# Shaping a helical minibinder for TorR

A loop histidine stands out among the many arginines of this site on TorR, the OmpR-family response regulator of the torCAD operon in Pseudomonadota. The binder is a two-helix miniprotein of 66 residues.

Target sequence: MTTFDPIKTRENPNILSAAHSLLVVDDDPMTCTRVKAYFEREGYCVRVAANGDEMWDCLRQHPTDVVLLDIGLPGRDGLELARELRAHNASIGLILVTGRNDDIDKIVGLESGADDYVTKPFNARELLARVKIVLRRLRPVSAAGVSGLQRKLGQWTLDLAQRKLTAANGHQEILTRGEFDLLAALARHLGTAVERERLMQQVFHRSWDPSDRTVDVLVARLREKMEKDPRHPELIVTVRGVGYLLADNAAS

Starting binder: NMSKEEMIEILKYIKGEMDEVKDRMDLAIFKLEEMGDKKGFKGSLEDIKDLIKDIEELFDKLIENL

No experiment backs the structures or binding outcomes here; all are computed predictions. Residues numbered above 100, including that histidine, H205, belong to the target, and the others named belong to the binder. Each step alters the incumbent, the best design so far.

## 1. Y13E

Y13, on helix 1, rests against target L149, L160 and A161. Y13E yields a binder predicted to grip far less firmly than the incumbent. No reliable pose emerges, probably because a carboxylate cannot replace an aromatic ring on this nonpolar patch.

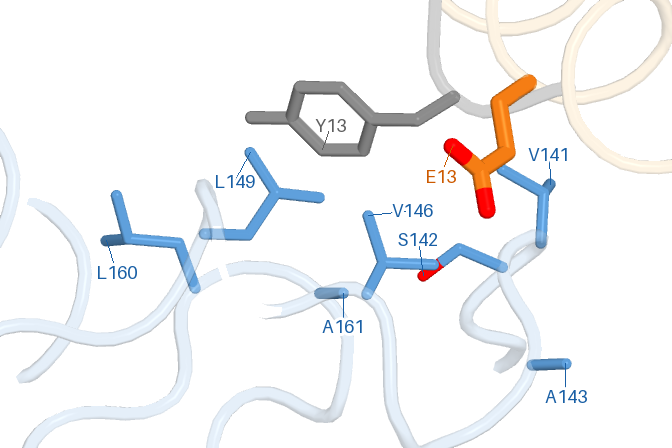
Y13E near target L149, L160 and A161, with the old side chain gray, the new one orange and target residues blue. Throughout, dashed lines are the polar contacts of just the one model drawn; some don't hold up in repeat predictions, and the text doesn't count them.

## 2. E9A, K12W, Y13P, L58Y

E9 hydrogen-bonds to S142 and A143, Y13 covers its patch, and K12 and L58 only graze the target. Together, the substitutions loosen predicted binding. The model finds no dependable pose; proline plausibly both vacates the patch and disturbs helix 1.

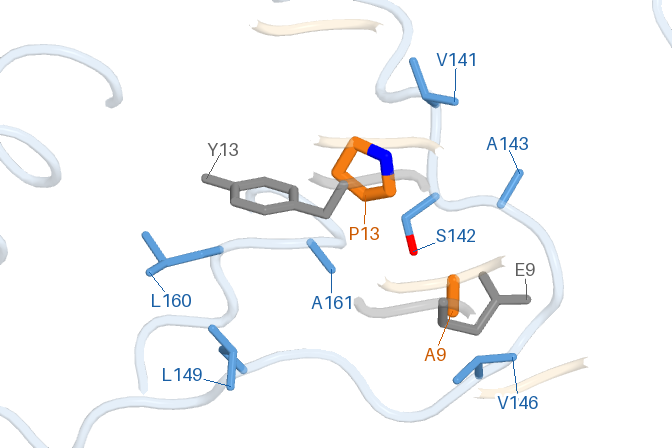
E9A and Y13P near target S142, A143, L149 and L160.

## 3. S44T

S44, on helix 2, just brushes Q201. The S44T variant's predicted engagement with the target intensifies, and it becomes the incumbent. T44 hydrogen-bonds to Q201, D47 gains bonds to R198 and Q201, and K39 pairs with E197, although R24 loses its bond to Q202. The added methyl group may orient the hydroxyl and help seat helix 2.

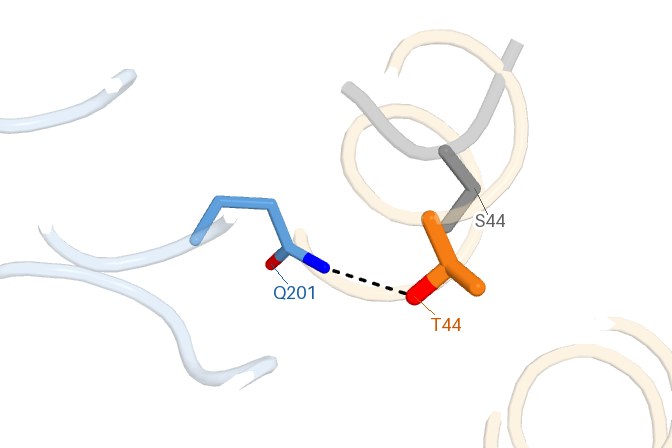
S44T beside target Q201.

## 4. E6H, D19W, D37N, L58Q

E6 contacts V146 and S147, D19 lies against R136, D37 hydrogen-bonds to S207, and L58 touches L149. The mutant is expected to bind far less avidly than the incumbent. With no trustworthy pose the cause is unclear, though glutamine seems a poor partner for L149.

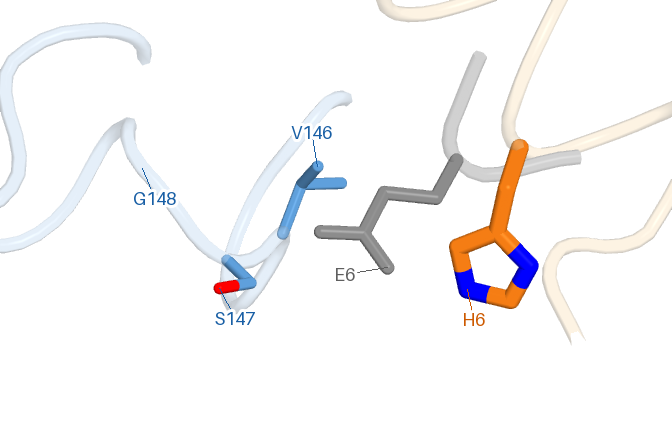
E6H beside target V146, S147 and G148.

## 5. E9S, E20R, D23Y, K39G

E9 holds the S142 loop, while salt bridges join E20 to R136 and R137, D23 to R136, and K39 to E197. For predicted binding, this set is highly detrimental. The binder finds no settled placement, perhaps because those bridges are removed and R20 would face other arginines.

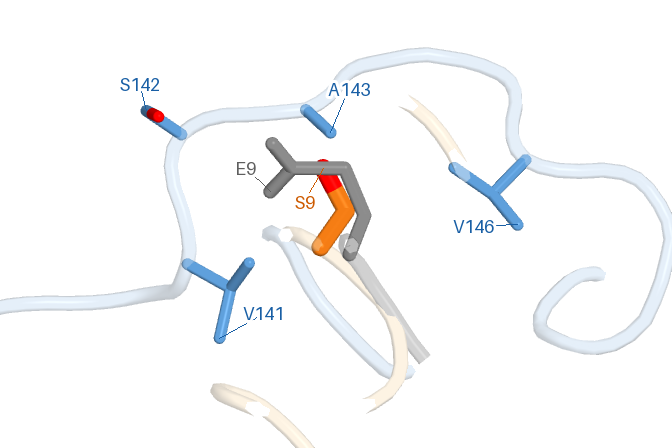
E9S beside target S142, A143 and V146.

## 6. E6P, R24Q, L58K

E6 touches V146 and S147, R24 leans on H205 near R137, and L58 meets L149. Predicted affinity is compromised. Q24 still reaches H205, but P6 and K58 make no lasting contact, and E9 loses its loop hydrogen bonds. A weaker hold on that target loop is the likely cause.

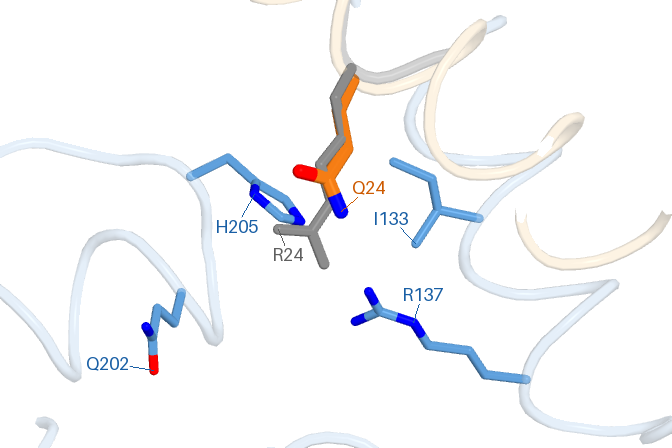
R24Q among target I133, R137, Q202 and H205.

## 7. E9F, E46P, D54Y

E9 bonds to the S142 loop, the E46 backbone bonds to R198, and D54 pairs with R188. The substitutions yield a binder with a far weaker modelled grip. F9 spreads across the nonpolar patch and Y54 lies against R188, but P46 disengages, and E6 and I10 lose packing. Proline may distort helix 2, and phenylalanine may displace its neighbours.

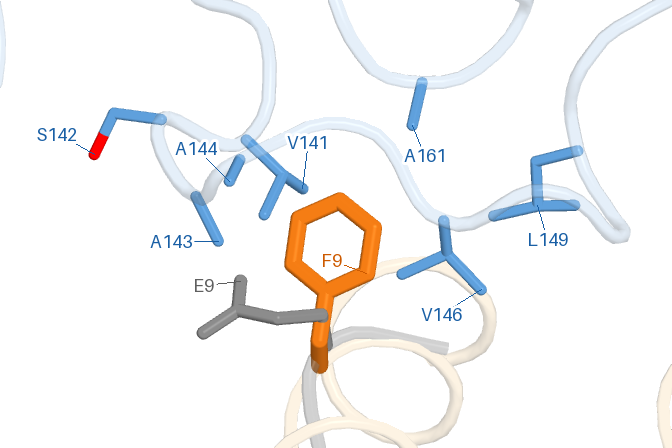
E9F among target V141, A143, V146, L149 and A161.

## 8. D26R, F30M, D47H, D50H

D26 has no regular partner, F30 covers N123 and E126, and D47 and D50 both pair with R198. Engineered into the incumbent, these substitutions greatly loosen predicted binding. Both R198 salt bridges vanish, R26 sits near K132, and M30 shifts toward R125. Removing acids from around so basic a surface is probably costly.

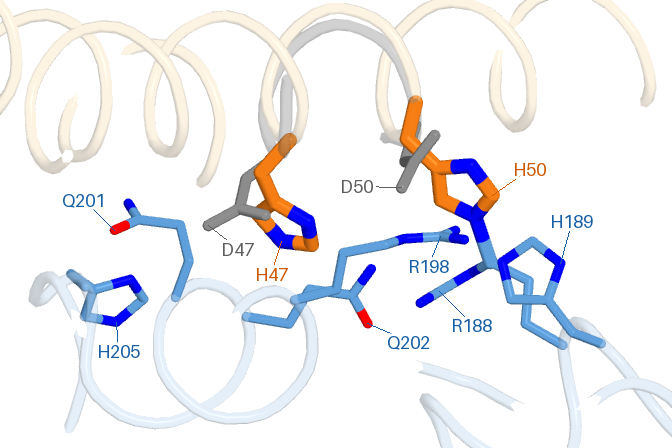
D47H and D50H near target R188, R198, Q201 and Q202.

## 9. D54Y

D54 forms a salt bridge with R188. The D54Y variant's computed engagement remains about steady, and the incumbent stays. Y54 packs against R188, while D47, D50 and L58 each shed some contact. A ring laid against the arginine may roughly repay the lost ion pair.

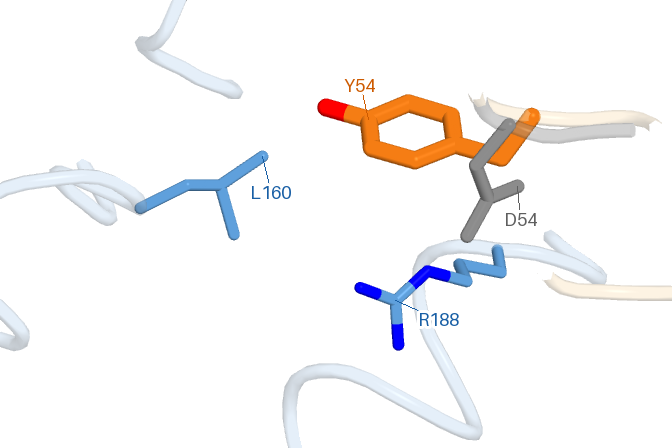
D54Y near target L160 and R188.

## 10. D19E, D23E, F30W, K39A

D19 and D23 both meet R136, F30 covers N123 and E126, and K39 pairs with E197. By prediction, the mutant should bind far less avidly. E19 gains a bridge to R136, and E23 and W30 keep the old partners, but A39 lets go and E46 and D47 lose their bonds to R198. Losses along helix 2 may outweigh the gains on helix 1.

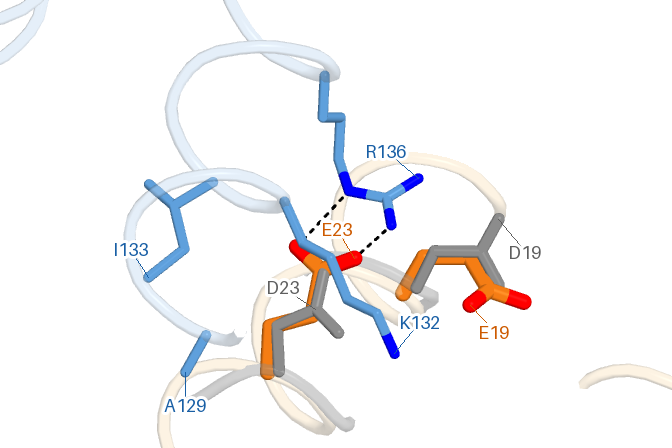
D23E and D19E near target K132, I133 and R136.

## 11. E9V, D47N, D54Y, K61N

E9 bonds to the S142 loop, D47 to R198 and Q201, and D54 to R188, while K61 skims G148. As far as predicted binding goes, the set is beneficial, and all four substitutions carry forward. V9 nestles against S142 and V146, N47 bonds to the Q201 backbone, and Y54 rests on R188. Valine may suit the largely nonpolar loop. D54Y was neutral alone, and the other three cannot be credited separately.

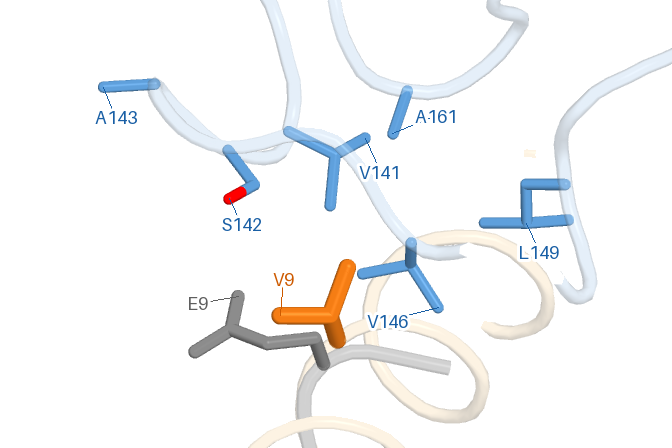
E9V beside target V141, S142 and V146.

## 12. D23E, R24Q, K39L

D23 touches K132 and I133 and pairs with R136, R24 leans on H205, and K39 now hardly reaches the target. Predicted affinity is severely compromised. E23 and Q24 keep the main partners and L39 is unengaged, yet N47 leaves Q201 and Q202. The local contacts do not explain so large a drop.

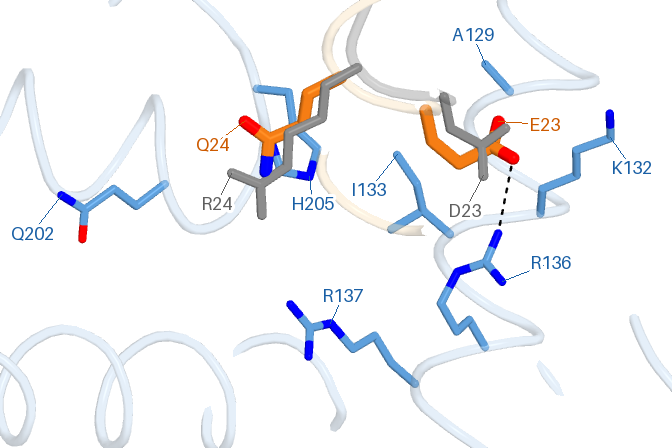
D23E and R24Q near target I133, R136, R137 and H205.

## 13. D19E, R24A, K31E

D19 grazes R136. R24 and K31 both contact H205, but lie close to R137 and R130, respectively. The substitutions yield a binder predicted to grip more firmly, which becomes the incumbent. E19 reaches R136, A24 and E31 make little or no contact, and E20 now hydrogen-bonds to H205. Relief of like-charge repulsion is a plausible reason, although no substitution is tested alone.

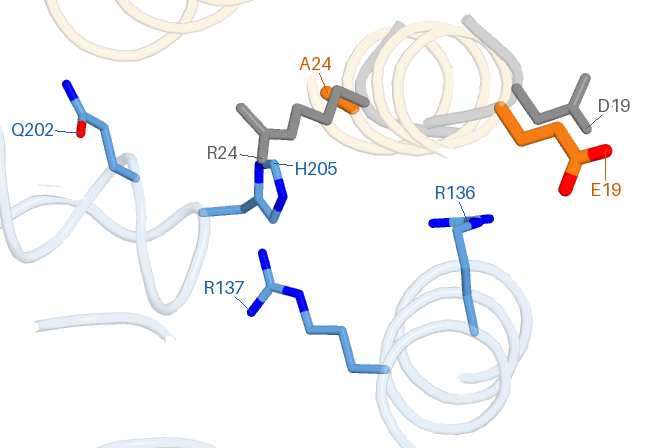
R24A and D19E near target R136, R137 and H205.

## 14. F30K

F30 lies over N123 and E126. Introduced into the incumbent, F30K sharply loosens predicted binding. K30 keeps both partners and even forms a salt bridge with E126. Apparently that ion pair cannot replace the ring's broad packing surface, and nearby R125 may repel the lysine.

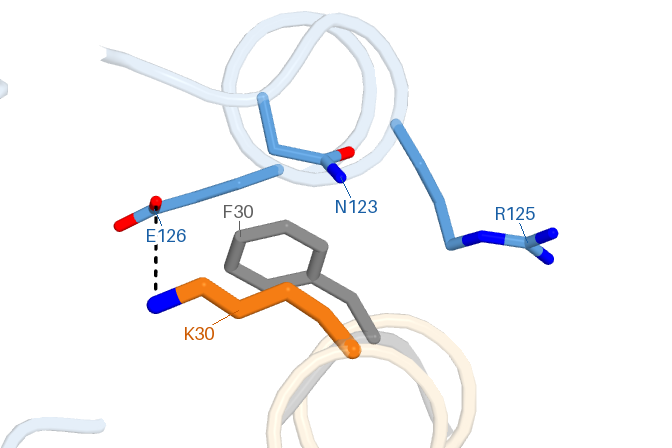
F30K beside target N123, R125 and E126.

## 15. A24L, L27Y, F30K, T44S

L27 sits among E126, A129, R130 and H205, next to F30 on N123 and E126. A24 and T44 lightly touch H205 and Q201, respectively. The variant's predicted engagement fades drastically, leaving no credible pose. F30K could account for this alone, though tyrosine may also crowd the leucine's niche.

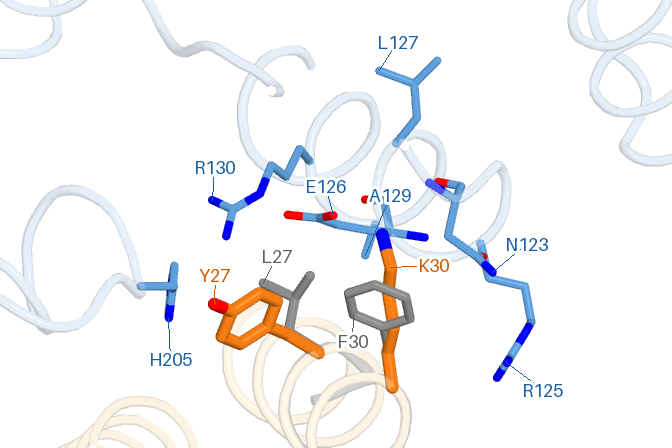
L27Y and F30K, laid onto the earlier design's pose, near target N123, E126, A129, R130 and H205.

## 16. E19P

E19, midway along helix 1, rests against R136. The E19P mutant is expected to bind much less avidly than the incumbent. P19 still touches R136, but E20 slips off I133 and L27 off E126 and R130. Proline lacks a backbone NH and probably bends the helix, displacing the following turns.

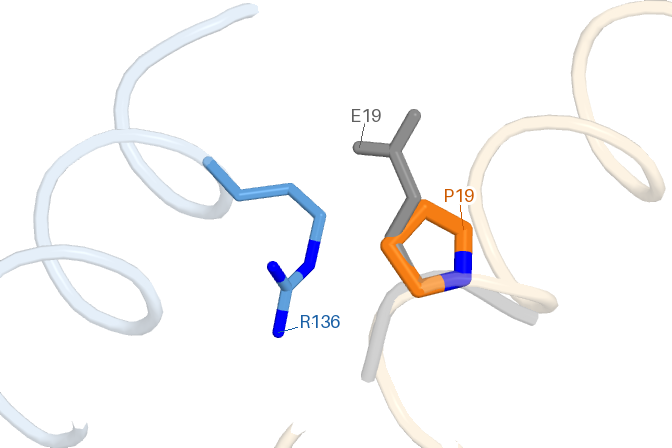
E19P beside target R136.

## 17. E20F, G43Y, Y54D

E20 pairs with R136 and R137 and hydrogen-bonds to H205, G43 skims E197 and Q201, and Y54 lies on R188. For modelled binding, the combination is strongly detrimental. F20 offers only packing, Y43 presses on E197, R198 and Q201, D54 regains its salt bridge, and N47 loses its hydrogen bonds. Loss of the E20 network and crowding by Y43 are both plausible causes.

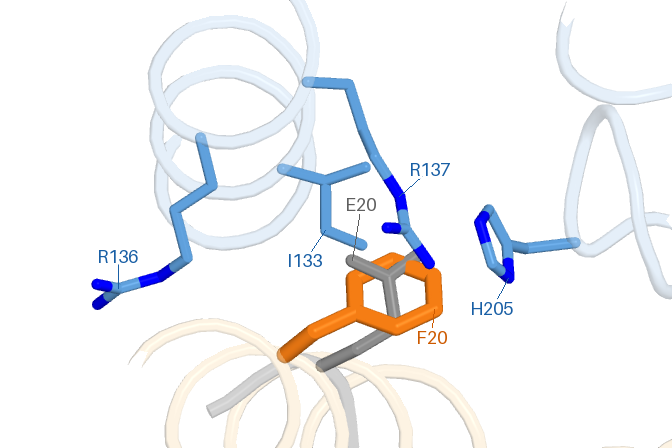
E20F among target I133, R136, R137 and H205.

## What TorR wants from a binder

The best design comes from step 13 and is predicted to bind far better than the start. It carries E9V, D19E, R24A, K31E, S44T, D47N, D54Y and K61N.

Final binder: NMSKEEMIVILKYIKGEMEEVKDAMDLAIFELEEMGDKKGFKGTLENIKDLIKYIEELFDNLIENL

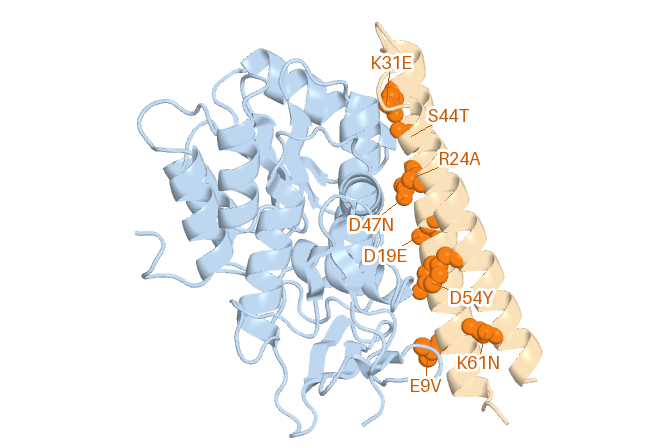
The final complex, with the target pale blue, the binder pale orange and side chains that differ from the start as orange spheres.

The predictions favor a first helix with an acidic middle between two nonpolar anchors. V9, I10 and aromatic Y13 cover the target patch around V146, L149 and L160, while L27 and F30 cover the surface around E126. Between them, E20 and D23 pair with R136, and E20 also reaches R137 and H205. A small residue at 24 and an acid at 31 appear to suit the nearby arginines, though that evidence comes from a combined change.

On helix 2, the favored design has threonine at 44 and a hydrogen-bonding side chain at 47 near Q201, an acid at 50 for R198, and tyrosine at 54 against R188, where aspartate serves about as well.

The predictions argue most clearly against glutamate at 13, lysine at 30 and proline within the contacting helices, and more tentatively against added positive charge facing the target's basic residues. A new salt bridge is not enough reason to give up a well-packed aromatic anchor.